Researcher: The target is the large ribosomal subunit protein eL30 from Euryarchaeota: MDVNREIKRTVDTGKVILGTNKSINSLKTGNAKMIIYTQNCPKSIKEDILYYSKISSIPILEFGGTSLELGTVCGKPFLVSVMAVMSPGESNILSGGKVYGN

The starting nanobody, numbered sequentially along its chain, is: QVQLQESGGGLVQAGGSLRLSCTVSGRSISDSALGWFRQAAGKGREFVAAMSWSTGLTYHTDSVKGRFTISKDSAKNTMYLQMNSLKPEDTAVYYCAHDNPDSGGYDESDWVNWGQGTQVTVSS

Computed backbone of the complex, before any changes:
């Protein structure tokens, strides 16, 4: 899977939340289909994502780049450390996620 | 530390134009976006537009797309918001800020180092 292309396709054809606070809220309420977070996402935010993903059984995907790179992939000028997939649209992005049980 | 100062607000008739400026001082913002927000009386700050300082990629909210254009002058460390075809609903205090490196998105909470604001009033 070309993760960058599937993320762009999700943004273009699906429904997403961009931003850490709203994305984590969608994870806590169980409304998100998937959470994507960056390698340079702060440790405390990663820990919250892993915890709530396990509780909610919502898959997560670590993006293999920085928040600057994820922002660019999404076609947005701002940094994106965390995003939520609410609908994949025409993308295969949901196939790339895992619920990490450790 | 980054400091931001807005200017260029004023009173203008509907259909008119204004150009806002956001002057950046302090440390470099090369890996950041600068954004414009606005706050109408009695409401929260809402996202208007943003630009990546390094790449020049821009995004405008739908209500201003086609009417407002964000740009920069790197030599002057200044971001601009060219506002054309102004409407009474554009009346607000306009703020600039830069994105929070730990977050990102369209919400006020995703942005930091806010300027003091500049009033734009559009008369009907």
């Amino acid at each position: 899977m070309d993760v960058n292309r599937e993320i762009k396709r999700t943004v273009d054809t699906g429904k997403v939340i961009l931003g850490t606070n709203k994305s984590i809220n969608s994870l806590k309420t169980g409304n998100a289909k998937m959470i994507i977070y960056t390698q340079n996402c702060p440790k405390s935010i990663k820990e919250d994502i892993l915890y709530y993903s396990k509780i909610s059984s919502i898959p997560i995907l670590e993006f293999g780049g920085t928040s600057l790179e994820l922002g660019t992939v999404c076609g947005k000028p701002f940094l994106v450390s965390v995003m939520a997939v609410m609908s994949p649209g025409e993308s295969n992005i949901l196939s790339g996620g895992k619920v990490y049980g450790n | 530390q980054v400091q931001l100062q807005e200017s260029g607000g004023g009173l203008v008739q509907a259909g008119g134009s204004l150009r806002l400026s956001c002057t950046v001082s302090g440390r470099s913002i090369s890996d950041s976006a600068l954004g414009w927000f606005r706050q109408a009386a009695g409401k929260g700050r809402e996202f208007v537009a943003a630009m990546s300082w390094s790449t020049g990629l821009t995004y405008h909210t739908d209500s201003v797309k086609g009417r407002f254009t964000i740009s920069k002058d790197s030599a002057k460390n200044t971001m601009y918001l060219q506002m054309n075809s102004l409407k009474p609903e554009d009346t607000a205090v306009y703020y600039c800020a830069h994105d929070n490196p730990d977050s990102g998105g369209y919400d006020e909470s995703d942005w930091v180092n806010w300027g003091q604001g500049t009033q734009v009033t559009v008369s009907s």

Modeller: All structures and binding outcomes here are computational predictions, and none has been measured.

Researcher: What does the first step, S54→A/G105→E in the binder's CDR2 and CDR3, do?

Modeller: The starting design has no reliable placement on the target, so neither residue has contacts to describe. The modelled interaction gets weaker. The variant cannot be placed either, and the start remains the baseline.

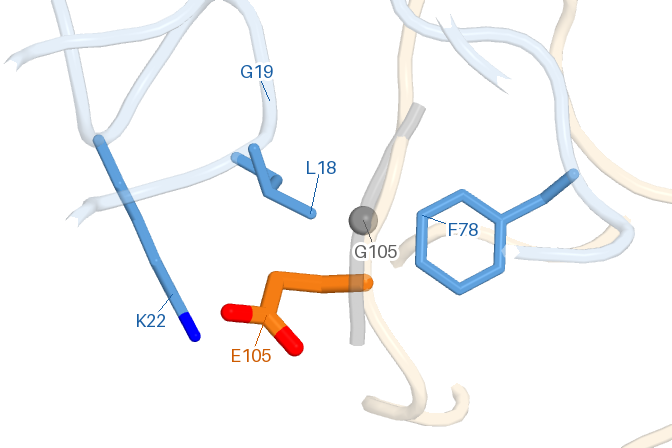
G105→E near target L18, G19, K22 and F78, with the old side chain gray, the new one orange and target residues blue. The close-ups each come from a single predicted structure, whose polar contacts are dashed; a bond that most other predictions lack is treated as absent in the text.

Researcher: What if G105→E comes with another CDR3 mutation, as G105→E/W111→Y?

Modeller: Predicted affinity is lower than the baseline's. With neither design dependably docked, contacts cannot explain why.

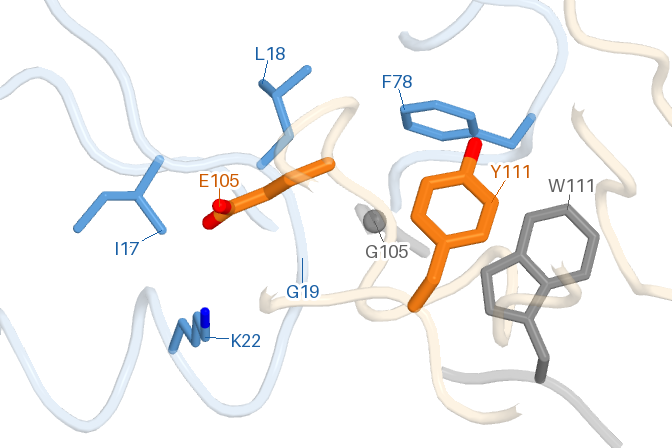
G105→E/W111→Y with target I17, L18, G19, K22 and F78.

Researcher: And A33→V/S109→D, in CDR1 and CDR3?

Modeller: By the model, this is less likely to bind. It adds a branched side chain and a negative charge, but where they sit against the target is uncertain.

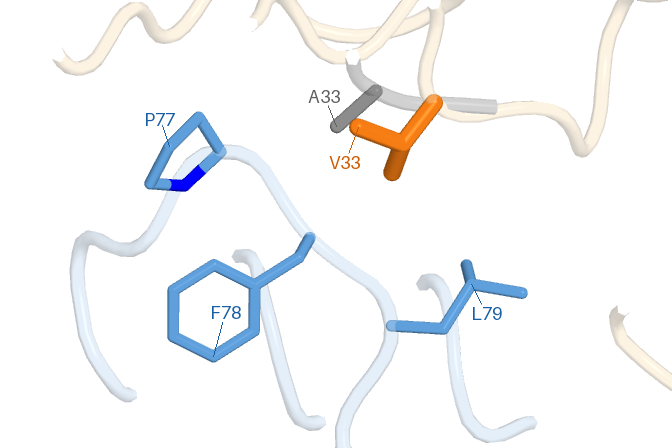
A33→V beside target P77, F78 and L79.

Researcher: Y59→F/G104→I removes a hydroxyl in CDR2 and adds bulk in CDR3. How does it fare?

Modeller: The computed interaction weakens, again without a trustworthy complex to interpret. The start is still the baseline.

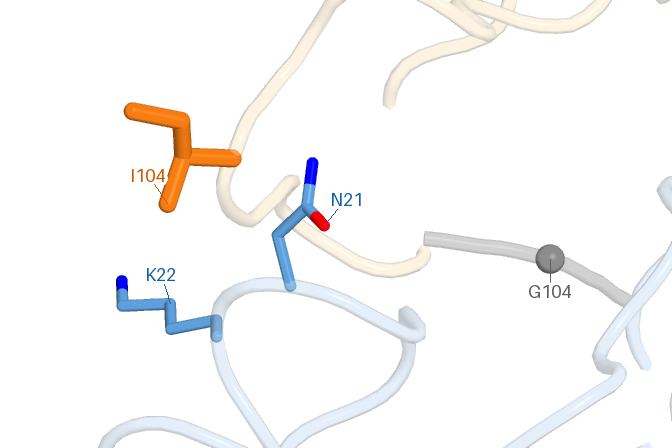
G104→I near target N21 and K22, with the old binder laid onto the new pose.

Researcher: What about D31→N/D99→H, replacing an aspartate in each of CDR1 and CDR3?

Modeller: Predicted affinity is far higher, and this becomes the baseline. The binder now settles into a defined position, with H99 against target F78 and N31 grazing target L68 and L79. Removing two negative charges probably suits this hydrophobic patch, since burying a carboxylate is costly, though neither mutation can take the credit alone.

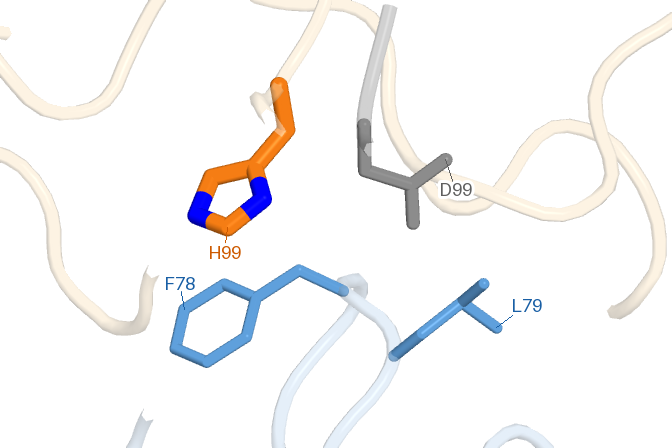
D99→H with target F78 and L79.

Researcher: From there, what does S32→K/H99→S do?

Modeller: S32 in CDR1 has no consistent contact, while H99 rests on target F78. The modelled interaction gets weaker. K32 finds no steady partner, and S99 only skims F78. Binder Y106 gains a hydrogen bond to target K76, and binder D107 a salt bridge to target K22, but these apparently cannot offset reduced packing on the target's F78 and P77.

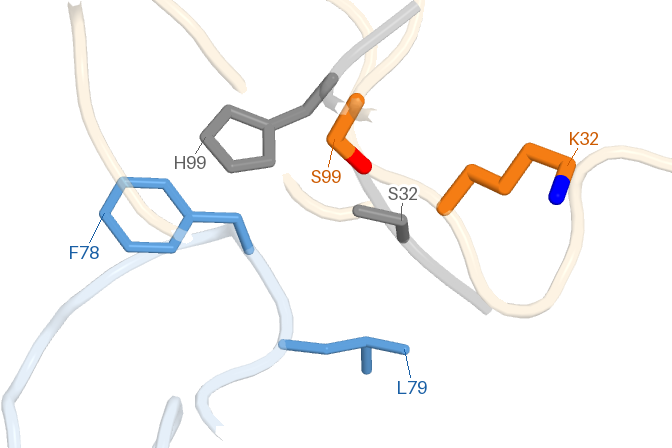
S32→K/H99→S with target F78 and L79.

Researcher: How about L57→I/G105→D?

Modeller: L57 in CDR2 lies against target G75 and K76, and G105 just reaches target F78. The variant is far less likely to bind, by the model, and loses its defined placement. Isoleucine's branching near the backbone may fit poorly, or the short aspartate may hold its charge too near F78.

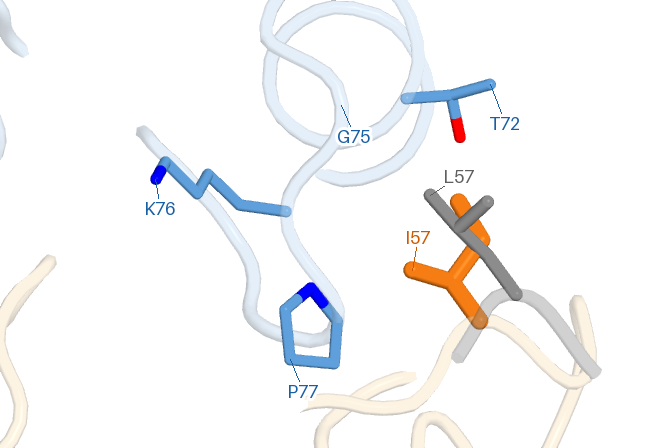
L57→I beside target T72, G75, K76 and P77.

Researcher: And Y59→F/G104→E?

Modeller: Y59 leans on target P77, and G104 brushes target L18, G19 and F78. Predicted affinity falls sharply, and no reliable complex emerges. There may be no room for glutamate where glycine approaches the target, although the lost tyrosine hydroxyl could also matter.

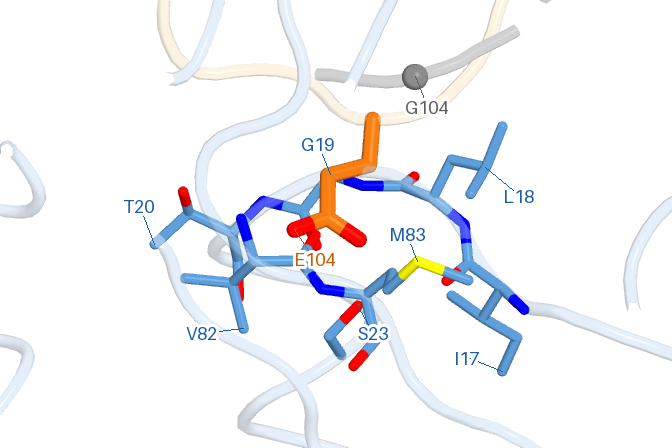
G104→E laid onto the earlier design's pose, near target L18, G19, T20 and V82.

Researcher: What happens with S54→A/W111→Y?

Modeller: S54 makes glancing contact with target L68, and W111 has no steady partner on the target. The modelled interaction gets stronger, so both mutations join the baseline. A54 now sits snugly against L68, and binder L57 reaches target T72 while easing off K76. A salt bridge from binder D110 to target K22 is lost. A methyl group plausibly suits leucine better than a hydroxyl does, but Y111, still without steady contact, might help indirectly.

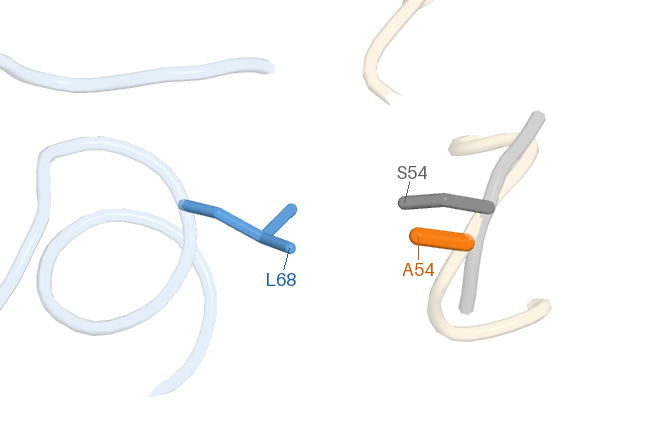
S54→A beside target L68.

Researcher: Suppose two valines go in, with A33→V/H99→V?

Modeller: Both existing residues press against target F78. Binding becomes much less likely in the model, and the placement turns uncertain. Valine may crowd position 33 while failing to replace histidine's flat ring at 99.

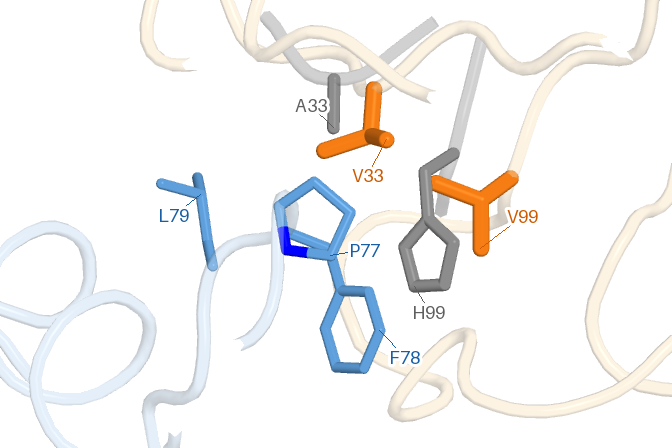
A33→V/H99→V with target P77, F78 and L79.

Researcher: What does T58→N/G105→E give?

Modeller: T58 in CDR2 lightly touches target P77, as G105 does target F78. Predicted affinity is higher, making this the baseline. N58 stays peripheral, but E105 lies along target L18 and F78 and forms a salt bridge with target K76. Binder A33 and A50 also gain packing on target P77 and F78 respectively, though binder L57 and Y106 loosen from P77. Glutamate seems long enough to cover hydrophobic surface and still reach the lysine, but N58 may contribute too. G105→E featured in two losing pairs on the starting design, so its value may depend on an established interface.

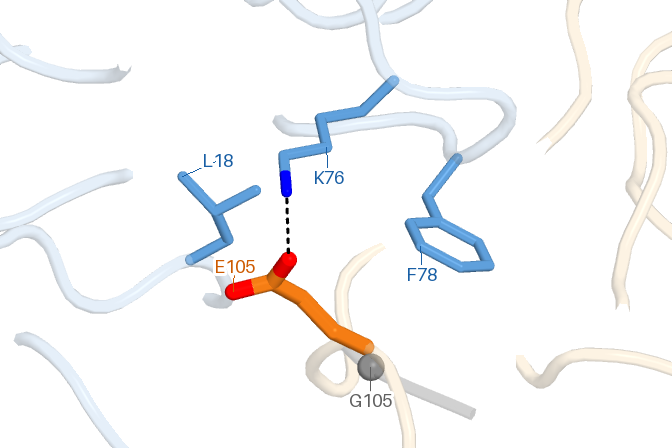
G105→E with target L18, K76 and F78.

Researcher: How does S52→E/L57→N, both in CDR2, compare?

Modeller: S52 sits against target P77, and L57 spans target T72, G75 and K76. The computed interaction is far weaker, with no dependable docking. A long, charged residue may not fit beside P77, and asparagine gives up leucine's nonpolar surface.

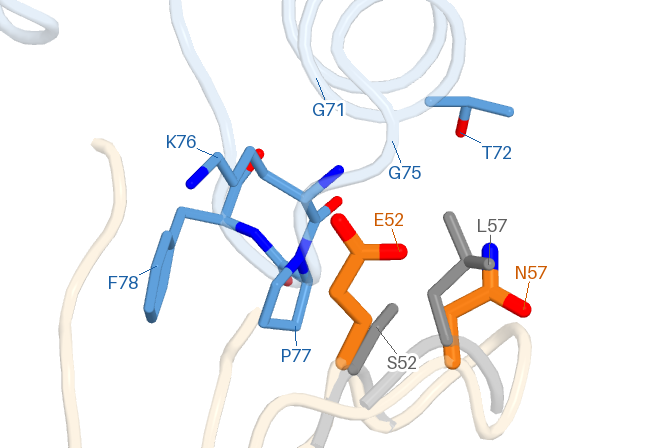
S52→E/L57→N laid onto the earlier design's pose, near target T72, G75, K76 and P77.

Researcher: And larger side chains, with A33→V/L57→W?

Modeller: A33 contacts target P77, and L57 covers target T72, G75 and K76. Predicted affinity drops steeply, and the binder's position becomes unclear. Crowding at either site is plausible. Every pair containing A33→V has lost, though none isolates it.

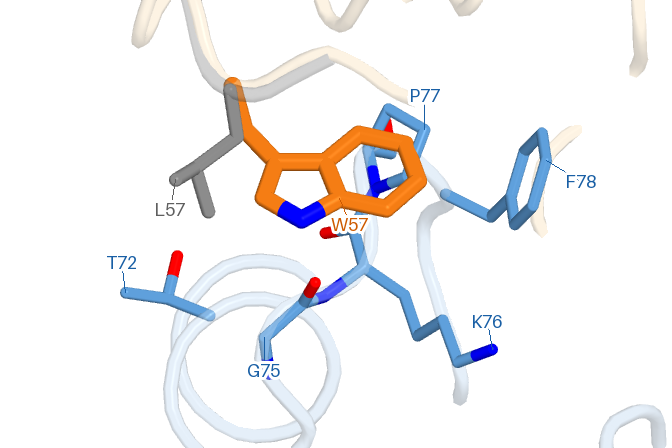
L57→W laid onto the earlier design's pose, near target T72, G75, K76 and P77.

Researcher: What about S52→P/N58→T?

Modeller: Both residues meet target P77, S52 closely and N58 marginally. The model makes this variant far less likely to bind and cannot place it reliably. Since T58 is present in earlier well-placed designs, proline is the likelier cause, perhaps by distorting the CDR2 backbone.

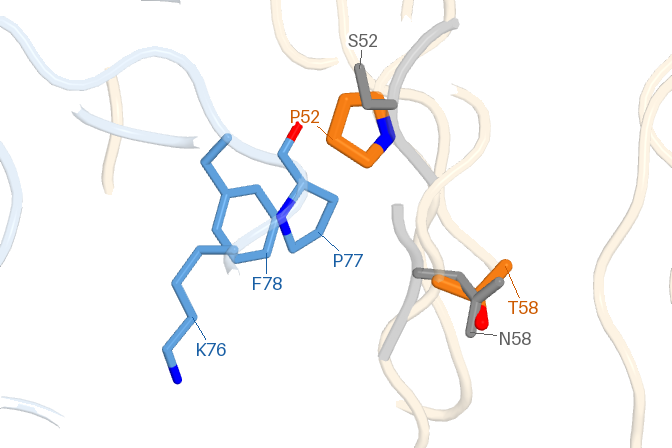
S52→P/N58→T laid onto the earlier design's pose, near target K76, P77 and F78.

Researcher: What comes of L57→A/S103→H?

Modeller: L57 rests across target T72, G75 and K76, while S103 in CDR3 skims target L18, G19 and K22. The modelled interaction weakens. A57 only grazes target K76 and P77, and H103 makes similarly light contact with target L18, G19 and N21. Binder G104 gains a backbone hydrogen bond with target L18, but the lost packing, including binder T55 on target L68, probably outweighs it.

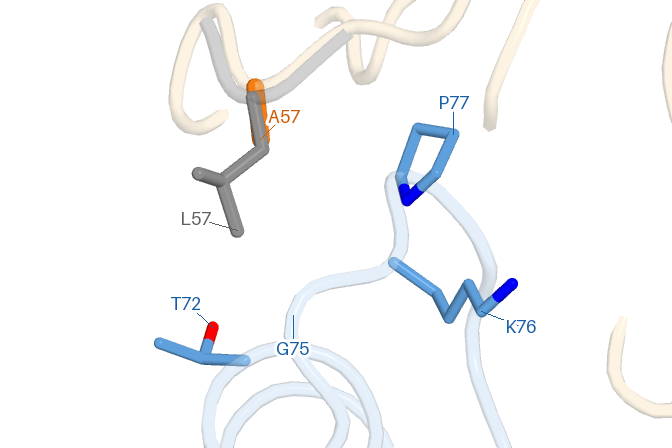
L57→A with target T72, G75, K76 and P77.

Researcher: N31→D/E105→G restores two starting residues. What follows?

Modeller: N31 now nestles against target L79, and E105 engages target L18, F78 and K76. Predicted affinity is lower, although the binder stays docked. D31 and G105 keep only faint contacts, the salt bridge to K76 disappears, and binder A33, A50 and P101 lose packing along target P77 to L79. This supports N31 and E105 as a pair without separating their effects.

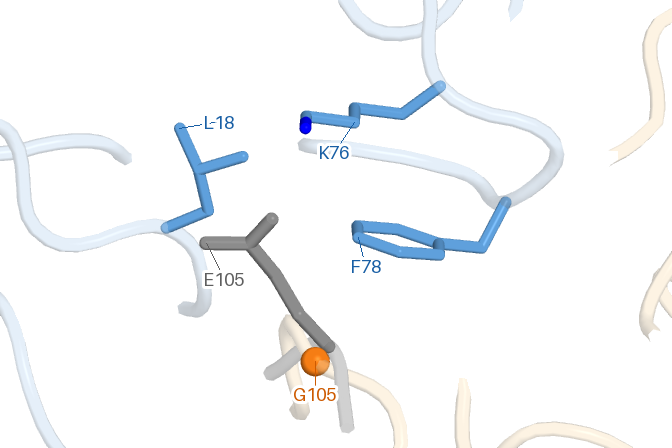
E105→G with target L18, K76 and F78.

Researcher: And A50→V/L57→F, in CDR2?

Modeller: A50 abuts target F78, and L57 lies over target T72, G75 and K76. The computed interaction gets much weaker, leaving no credible placement. Both replacements are hydrophobic but bulkier, which suggests that fit matters here as well as chemistry.

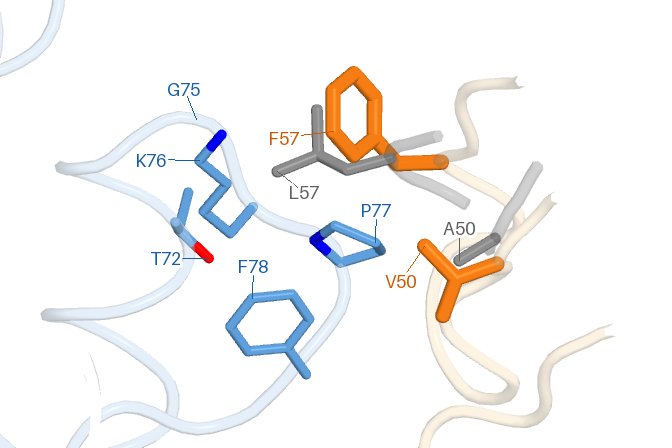
A50→V/L57→F with target T72, G75, K76, P77 and F78.

Researcher: Which design comes out best overall?

Modeller: The one carrying D31→N/S54→A/T58→N/D99→H/G105→E/W111→Y, whose predicted affinity is far higher than the start's: QVQLQESGGGLVQAGGSLRLSCTVSGRSISNSALGWFRQAAGKGREFVAAMSWATGLNYHTDSVKGRFTISKDSAKNTMYLQMNSLKPEDTAVYYCAHHNPDSGEYDESDYVNWGQGTQVTVSS

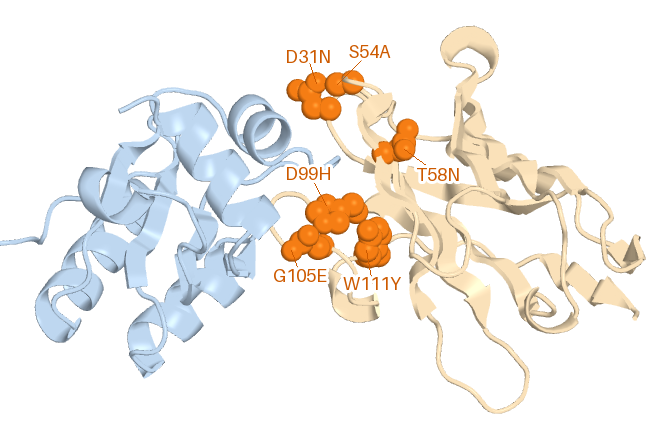
The whole final complex, with the target pale blue, the binder pale orange and side chains that differ from the start as orange spheres.

Researcher: So what does this target want from a binder?

Modeller: The predictions favor close coverage of the target loop from G75 to S81. Its P77 and F78 are met by the binder's small A33, A50 and S52 and the rings of H99 and Y106, while its L79 takes the uncharged N31 and P101. Nearby, compact A54 and T55 suit target L68, and leucine at binder position 57 spans target T72, G75 and K76.

Around that core, the predictions favor acidic residues that reach polar partners. Binder E105 pairs with target K76, and binder D107 and D110 with target K22. Binder D102, never mutated here, hydrogen-bonds with target T20 and the backbone of L79, S81 and V82.

They disfavor aspartates at binder positions 31 and 99 together, serine or valine at 99, larger residues at 33, 50, 52 or 104, and every replacement tried for L57. Each of these cautions is inferred from paired mutations, so the blame at any single position remains uncertain.